Scientist: The target is the type I restriction enzyme R protein N-terminal domain-containing protein from a termite gut metagenome.

Target sequence: MGDFITDVDSCLNSIYQKAKSTKQLKEDKTGMVIEINTTGKYSIYSFDLQSEGVTDLFPFFSKKPKLRQVSDYVIFCIRENDAKPFALIIELKSQMDPTAQLWATQQFVEFLIKRISVACHTEYKPETRKIGCLKTMPPKLRNKFRSGGTKPGKVIYNAQGIALLTEDKFVIADYLL

Starting minibinder: GREYNDYEFAVIRQLYELVKEDTTEEEVYRMNLDIWDELGVETSEETKDEVFEAFMEVLREER

Structure prediction before any mutation:
Amino acid sequence: MGDFITDVDSCLNSIYQKAKSTKQLKEDKTGMVIEINTTGKYSIYSFDLQSEGVTDLFPFFSKKPKLRQVSDYVIFCIRENDAKPFALIIELKSQMDPTAQLWATQQFVEFLIKRISVACHTEYKPETRKIGCLKTMPPKLRNKFRSGGTKPGKVIYNAQGIALLTEDKFVIADYLL
Amino acid sequence: GREYNDYEFAVIRQLYELVKEDTTEEEVYRMNLDIWDELGVETSEETKDEVFEAFMEVLREER
């Protein structure tokens, strides 16, 4: 009962976990802030923690470039009506092509979930979602190009399974259908 | 005003980042099409043209 999130939290090092009270996703270099909107349970992880004194997330890789790509956040959550598990992979301040980083993180999350499943004797198969978050329009143009945002059940995914978010509010439920 | 979905808004945002004072309308039209192709989302040609014209209206007013 909510065991997916509990099992994830018990298996992953808490230094990567954001406080349970966290309601925002932030990217310090740009000042981007996205408000999380949900009534459901979730846990937020950020694996890119060089500023936190974490030495190397992938110590088994050489220094060859791109091997250590991770997206800014991973949110583990459960759909309320049936407790189906999800992993939401989020890249903030995405350029137009966040594909490589989102896919690399999906592979990493799949690895984590398989290990957690073995350790907890429960086969978890969360659905993944890949979301790129873009900066909003400058204020002077915002009234000319209003974003409709996401609507429940109407999130658009491209051929690579990536959705874009162009607003400063992230409604988790829109991505769990 | 029309509301734009996330992908349409992403195209408009990208055009705003790429277009310079000396970028021609023909160049903007090509940029628009290239951005849609890069995004890889299925979109009608009518929608792509509509987004282009909406962006151009703002650009012409600023120039």
């Amino acid at each position: 009962m909510g065991d997916f999130i509990t099992d994830v939290d018990s298996c992953l090092n808490s230094i990567y976990q954001k406080a349970k009270s966290t309601k925002q996703l932030k990217e310090d270099k740009t000042g981007m802030v996205i408000e999380i909107n949900t009534t459901g349970k979730y846990s937020i992880y950020s694996f890119d923690l060089q500023s936190e004194g974490v030495t190397d997330l992938f110590p088994f890789f050489s220094k060859k470039p791109k091997l250590r790509q991770v997206s800014d956040y991973v949110i583990f959550c459960i759909r309320e009506n049936d407790a189906k598990p999800f992993a939401l992979i989020i890249e903030l301040k995405s350029q137009m092509d966040p594909t490589a980083q989102l896919w690399a993180t999906q592979q990493f999350v799949e690895f984590l979930i398989k290990r957690i499943s073995v350790a907890c004797h429960t086969e978890y198969k969360p659905e993944t979602r890949k979301i790129g978050c873009l900066k909003t329009m400058p204020p002077k143009l915002r009234n000319k190009f209003r974003s409709g945002g996401t609507k429940p059940g109407k999130v658009i995914y491209n051929a690579q399974g990536i959705a874009l978010l162009t607003e400063d509010k992230f409604v988790i439920a829109d991505y769990l259908l | 005003g029309r509301e734009y979905n996330d992908y349409e808004f992403a195209v408009i945002r990208q055009l705003y980042e790429l277009v310079k004072e000396d970028t021609t309308e023909e160049e903007v039209y090509r940029m628009n099409l290239d951005i849609w192709d890069e995004l890889g989302v299925e979109t009608s040609e009518e929608t792509k043209d509509e987004v282009f014209e909406a962006f151009m209206e703002v650009l012409r007013e600023e120039r």

All structures and binding effects here come from computation rather than measurement.

What happens in the first step, with the binder swaps A10->F and L39->M?

Colleague: Predicted affinity falls. Binder residues A10 in helix 1 and L39 in helix 2 both originally touch the target's M96. The variant cannot be placed reliably, so neither swap can be singled out.

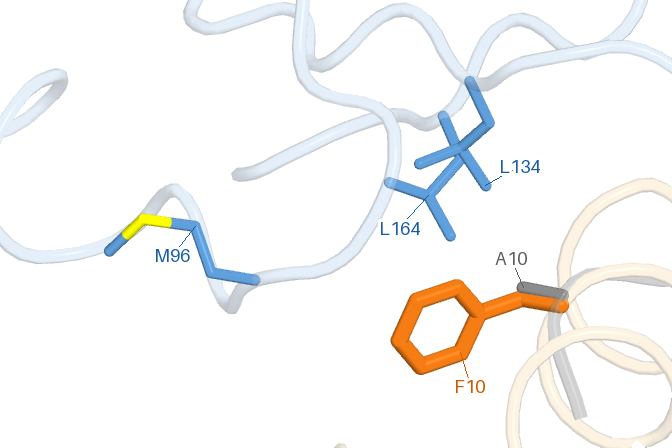
A10->F near target M96, L134 and L164, with the old side chain gray, the new one orange and target residues blue. Here and below, any dashes link polar atoms that lie close in one sampled model; the discussion ignores those that don't recur across predictions.

Scientist: And D6->E with A10->L?

Colleague: That pair is predicted to destabilize the complex greatly. In helix 1, D6 lies against target L164 and hydrogen-bonds to T166. Both replacements are larger and might crowd the interface, but the new arrangement is uncertain.

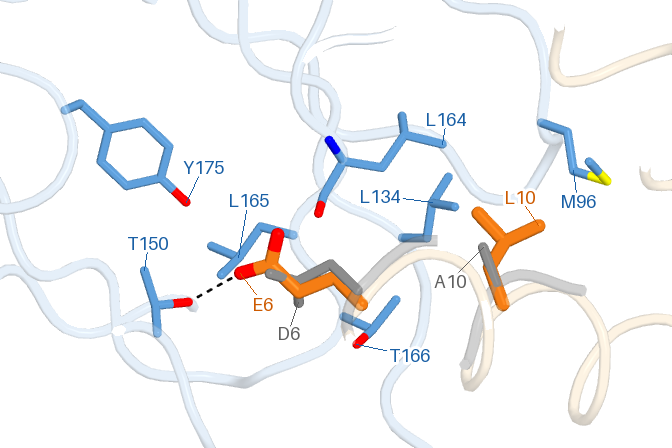
D6->E and A10->L near target M96, L164 and T166.

Scientist: What about Y7->I and Y16->I, both in helix 1?

Colleague: The modelled interaction gets weaker. Y7 rests on target I156, N158 and L164 and hydrogen-bonds to the I162 backbone, while Y16 covers target P138 and L141. Isoleucine lacks tyrosine's reach and hydroxyl, which may matter at either site, though no dependable structure emerges.

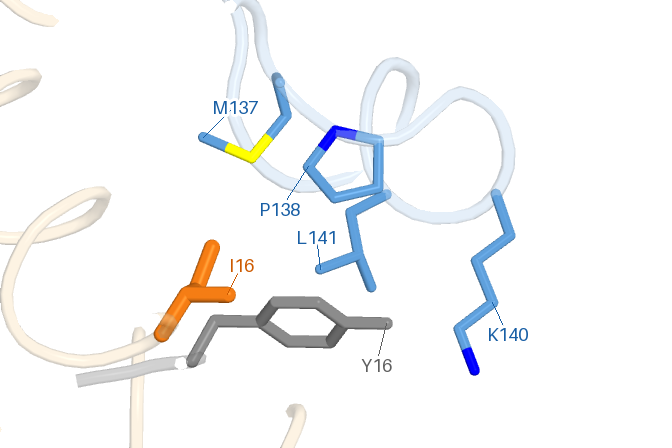
Y16->I near target P138 and L141.

Scientist: How does N5->E fare alone?

Colleague: It is far inferior by the score. N5, in the loop before helix 1, leans on target I156. A charge may be unwelcome beside that hydrophobic side chain, but the variant's placement is too doubtful to tell.

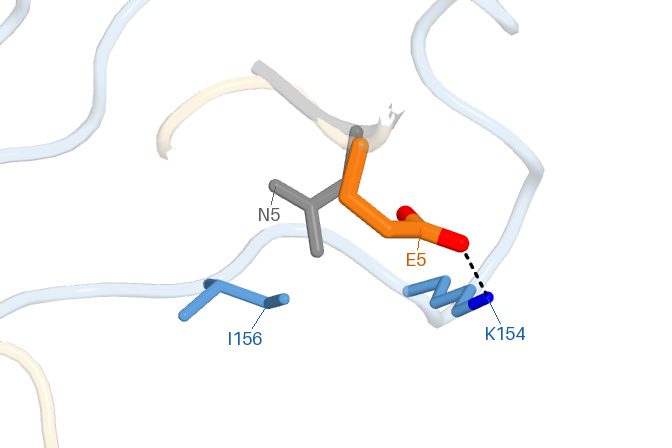
N5->E near target K154 and I156.

Scientist: And A10->F by itself?

Colleague: It is predicted to weaken binding, even without L39->M. The ring meets target L134 and L164 in place of alanine's contact with M96, and binder D6 and Y7 gain hydrogen bonds. Those contacts don't explain the loss, though the bulk may shift the helix unfavorably. The starting design remains the parent sequence.

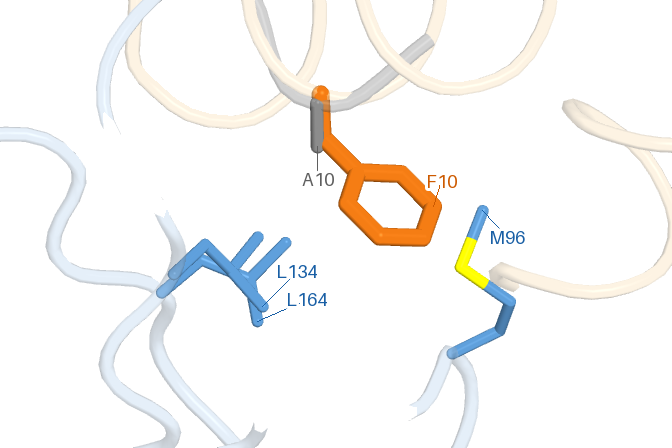
A10->F among target M96, L134 and L164.

Scientist: What do F9->Y and E61->L do?

Colleague: Predicted affinity falls sharply. F9 in helix 1 nestles among target M137, F145, S147 and T166, whereas E61 in helix 3 only grazes target K144. An added hydroxyl might not fit at position 9, but with two swaps and no trustworthy structure, that is conjecture.

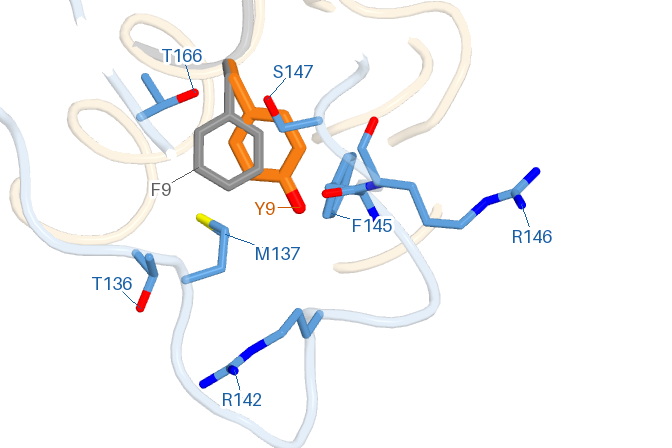
F9->Y, overlaid on the earlier design's pose, near target M137, F145, S147 and T166.

Scientist: Next, D6->N?

Colleague: It is predicted to stabilize the complex, and it enters the parent sequence. Aspartate's hydrogen bonds to target T166 give way to bonds with the backbone of I156 and L164, plus contact with V155 and I156. Asparagine is about the same size, but it is neutral and can donate hydrogen bonds as well as accept them, which probably suits these backbone groups. Binder A10 also gains contact with target L164.

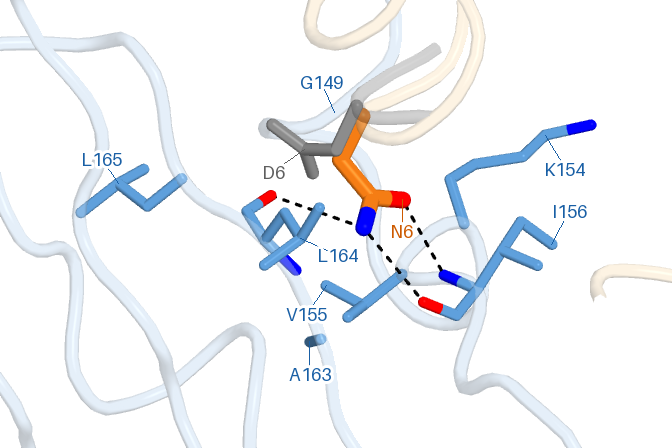
D6->N near target V155, I156 and L164.

Scientist: What comes of R13->K in helix 1?

Colleague: The modelled interaction weakens. Arginine hydrogen-bonds to the backbone of target K135 and T136 and touches K135, M137, P138 and T166. Lysine retains only the K135 and M137 contacts, and binder E17 loses its salt bridge to K135. Positive charge alone seems unable to replace those hydrogen bonds.

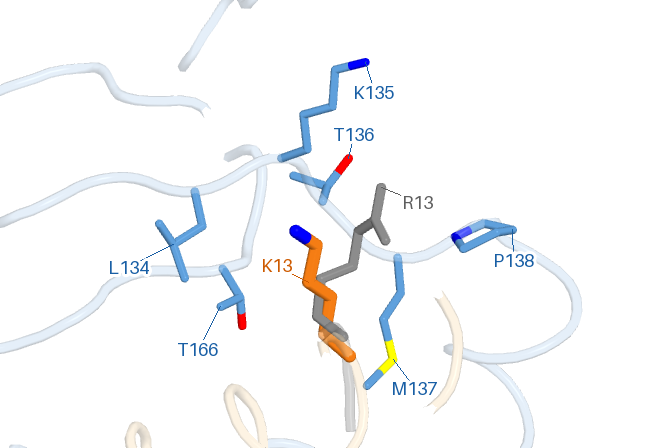
R13->K near target K135, T136, M137 and P138.

Scientist: And R13->Q together with E3->Y?

Colleague: Predicted affinity holds about level, so the parent sequence stays. Glutamine keeps the bond to the target's K135 backbone, perhaps doing part of arginine's job. In the opening loop, Y3 touches target K151 and G153 but gives up glutamate's salt bridges to R146 and K151, and binder Y4 loses its backbone bonds. Gains and losses could be cancelling.

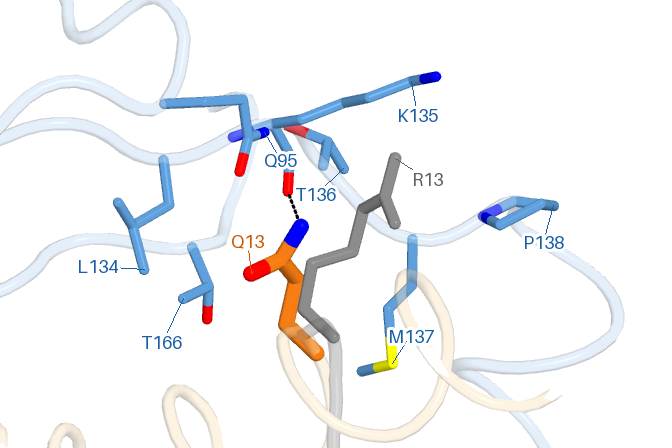
R13->Q near target K135, M137 and T166.

Scientist: What about R13->D with V58->D?

Colleague: They are predicted to weaken binding greatly, and no reliable structure results. Aspartate is short and cannot donate arginine's hydrogen bonds. At position 58 in helix 3, it puts a charge where valine touches target K144 and F145. Either could be costly.

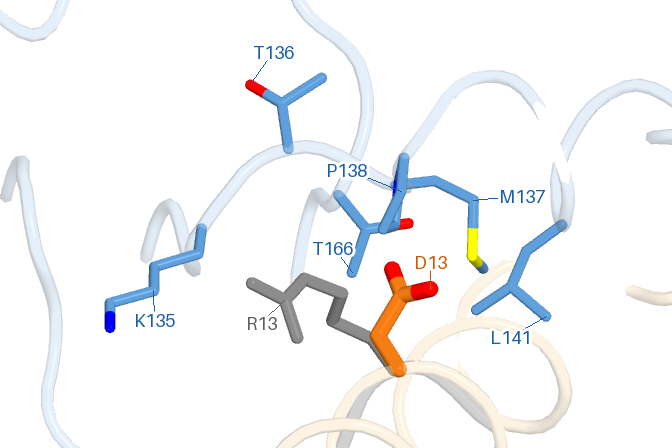
R13->D, overlaid on the earlier design's pose, near target K135, T136 and M137.

Scientist: Suppose R13->K is paired with L39->Q?

Colleague: The result is far inferior by the score. Lysine again loses arginine's hydrogen bonds, while Q39 keeps the backbone bond to target N158 but leaves M96. The drop exceeds that of R13->K alone, suggesting that a polar side chain at 39 adds a penalty in this combination.

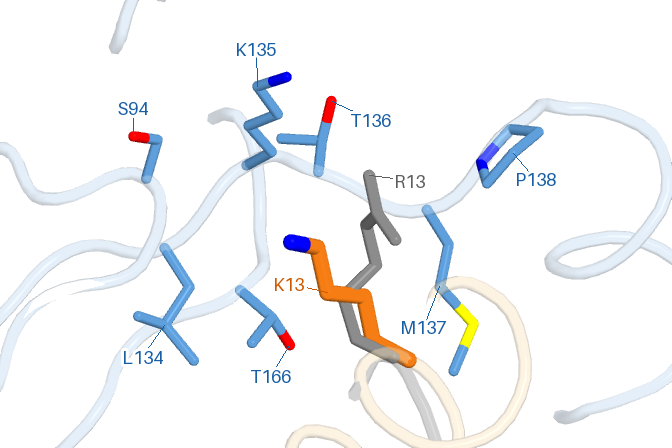
R13->K near target K135, T136 and M137.

Scientist: How do N5->S and E38->M compare with the parent sequence?

Colleague: The modelled interaction is essentially unchanged, and neither is kept. Serine only brushes target I156, which asparagine rests against. Methionine in helix 2 settles onto target M96, which glutamate hardly reaches. One contact may offset the other.

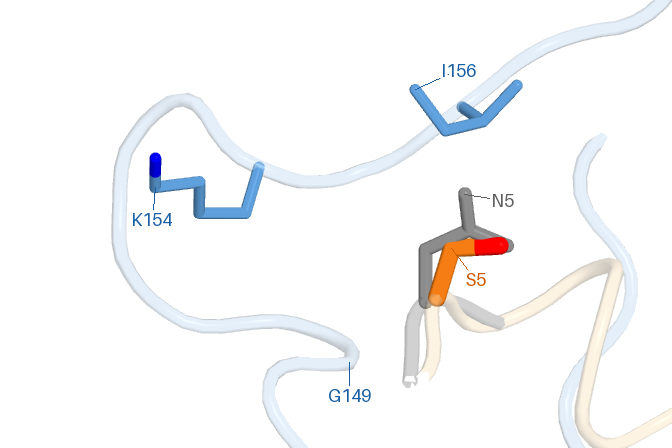
N5->S near target K154 and I156.

Scientist: And L39->I?

Colleague: It is about equal by the score and is not carried forward. Like glutamine, isoleucine keeps the backbone bond to target N158 and loses M96. That contact alone therefore seems dispensable, and staying hydrophobic may matter more.

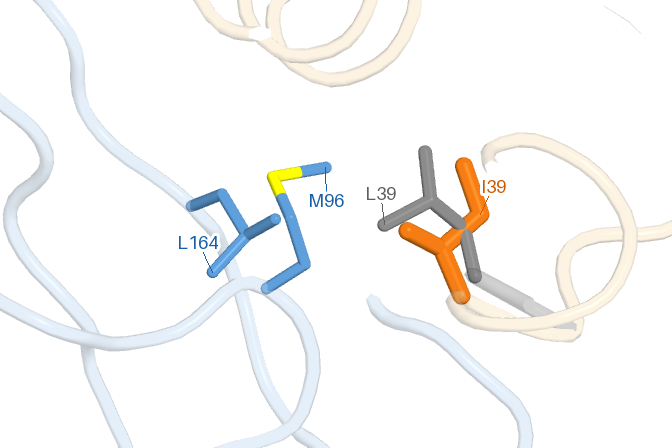
L39->I near target M96 and L164.

Scientist: What does Q14->F do in helix 1?

Colleague: Predicted affinity hardly moves, so the parent sequence stands. The ring adds target L134 to glutamine's M96 contact, and binder I35 and E38 also meet M96. However, binder R13 loses its side-chain contact with target K135, and E17 its salt bridge there, possibly balancing the hydrophobic gain.

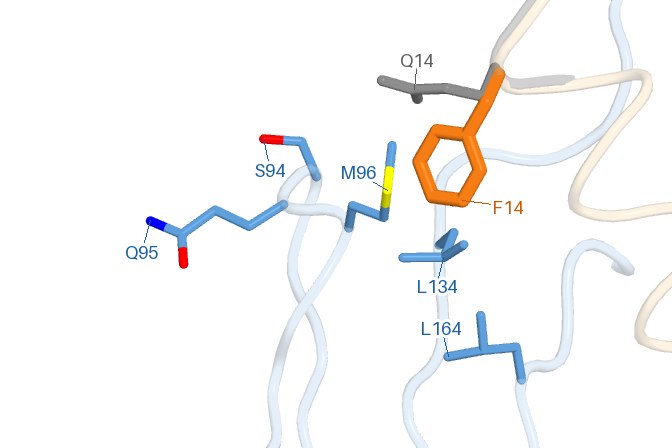
Q14->F near target M96, L134 and L164.

Scientist: And R2->Y with E3->W in the opening loop?

Colleague: They are predicted to destabilize the complex severely. R2 scarcely reaches the target, but E3 forms salt bridges with target R146 and K151. Those are also lost in the neutral step containing E3->Y, so their loss is an incomplete explanation. Two large rings may disturb the loop, though its placement is uncertain.

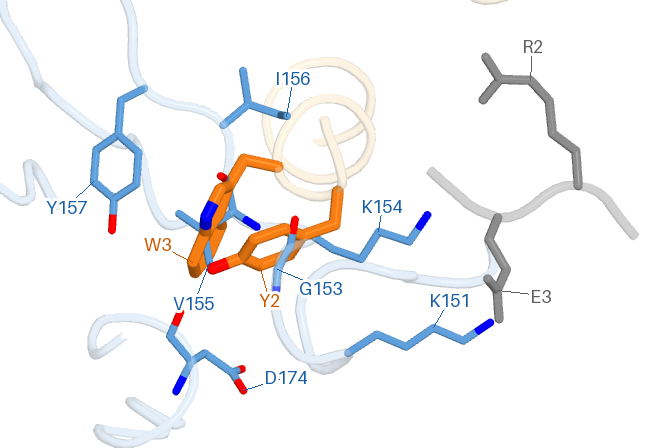
E3->W and R2->Y, overlaid on the earlier design's pose, near target K151, G153 and I156.

Scientist: What happens with F9->Q and G40->N?

Colleague: The modelled interaction gets much stronger, and both swaps join the parent sequence. Q9 gives up several of phenylalanine's contacts but stays against target M137 and S147 and hydrogen-bonds to the F145 backbone. In the loop after helix 2, N40 makes a backbone-to-backbone bond with target A159, which glycine only skims in the previous parent. Both may help by pairing with exposed backbone, but the credit cannot be divided.

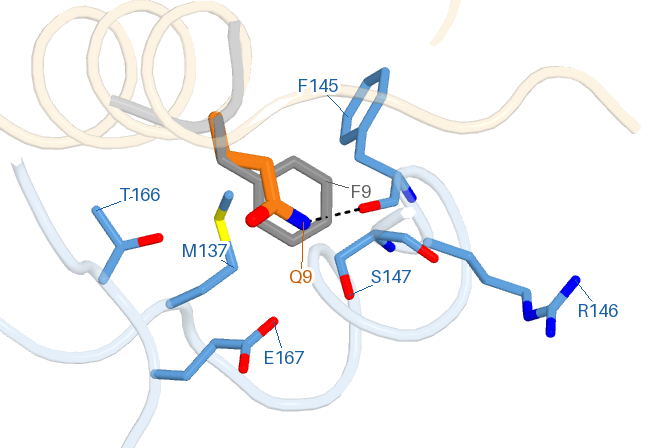
F9->Q near target M137, F145 and S147.

Scientist: How about R13->N?

Colleague: Predicted affinity falls steeply, leaving no dependable structure. Asparagine has glutamine's amide on a shorter chain, so it may fail to reach the target's K135 backbone, which both arginine and glutamine bond to. R13 stays.

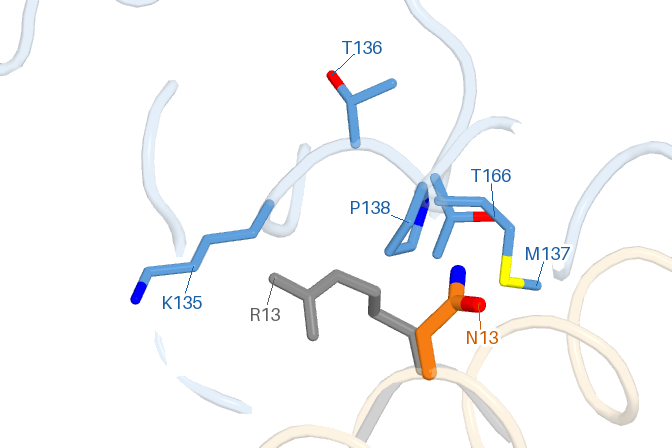
R13->N, overlaid on the earlier design's pose, near target K135, T136 and M137.

Scientist: And I12->V with Q14->F?

Colleague: Together they are predicted to strengthen binding, and both are kept. V12 in helix 1 retains target M137 and F145 and adds L141. F14 extends from target M96 to L134 and L164, and binder E61 gains a salt bridge to target K140. The smaller valine may let the helix settle against these hydrophobic residues. Since Q14->F alone is neutral on an earlier parent, the gain could reflect I12->V, the pairing or the changed background.

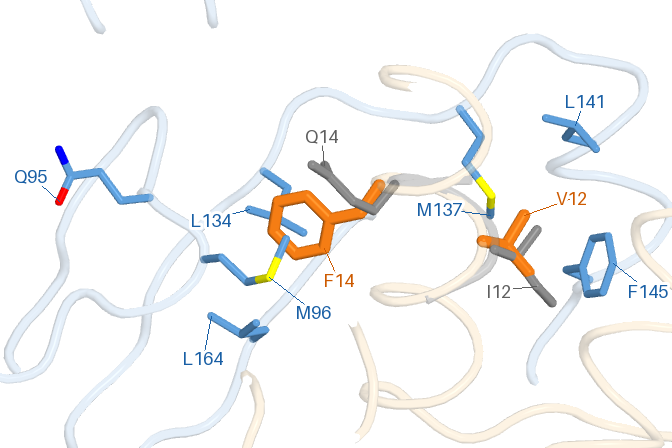
I12->V and Q14->F among target M96, L134, M137, L141, F145 and L164.

Scientist: Which design is best overall?

Colleague: The one carrying D6->N, F9->Q, I12->V, Q14->F and G40->N. It is far superior to the start by the score, and its interface is predicted with confidence.

Its sequence is: GREYNNYEQAVVRFLYELVKEDTTEEEVYRMNLDIWDELNVETSEETKDEVFEAFMEVLREER

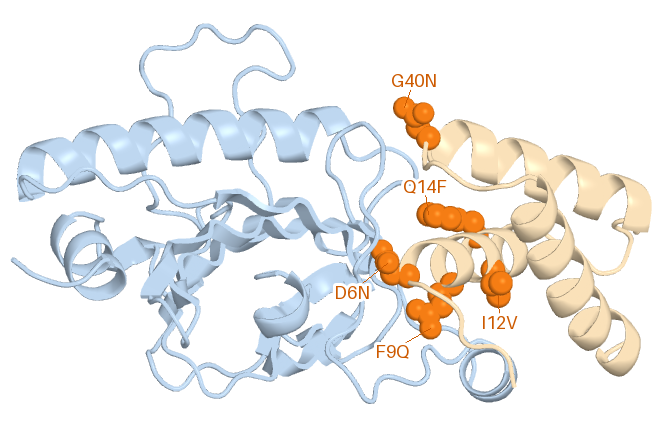
The final complex, with the target pale blue, the binder pale orange and side chains that differ from the start as orange spheres.

Scientist: So what does this target want from a binder?

Colleague: The predictions favor a first helix that combines hydrogen bonds to the target's backbone with hydrophobic contact. Binder N6 bonds to target I156 and L164, Y7 to I162, Q9 to F145, and R13 to K135 and T136. That points to a neutral amide at 6 and a long hydrogen-bond donor at 13, ideally arginine.

For the hydrophobic surface, they favor a small residue at 10 against target L164, with V12 and Y16 around target L141 and F14 across M96, L134 and L164. Binder L39, where isoleucine also serves, and N40 hold the target's N158 and A159 through backbone bonds, while helix 3 sets V58 and two glutamates against target K140 and K144. Support for Q9, V12, F14 and N40 comes from paired swaps.

The predictions argue against glutamate at 5, phenylalanine at 10, and lysine or asparagine at 13. With less certainty, since they appear only in pairs, they also disfavor glutamine at 39, aspartate at 13 and 58, isoleucine at 7 and 16, and large rings at both 2 and 3.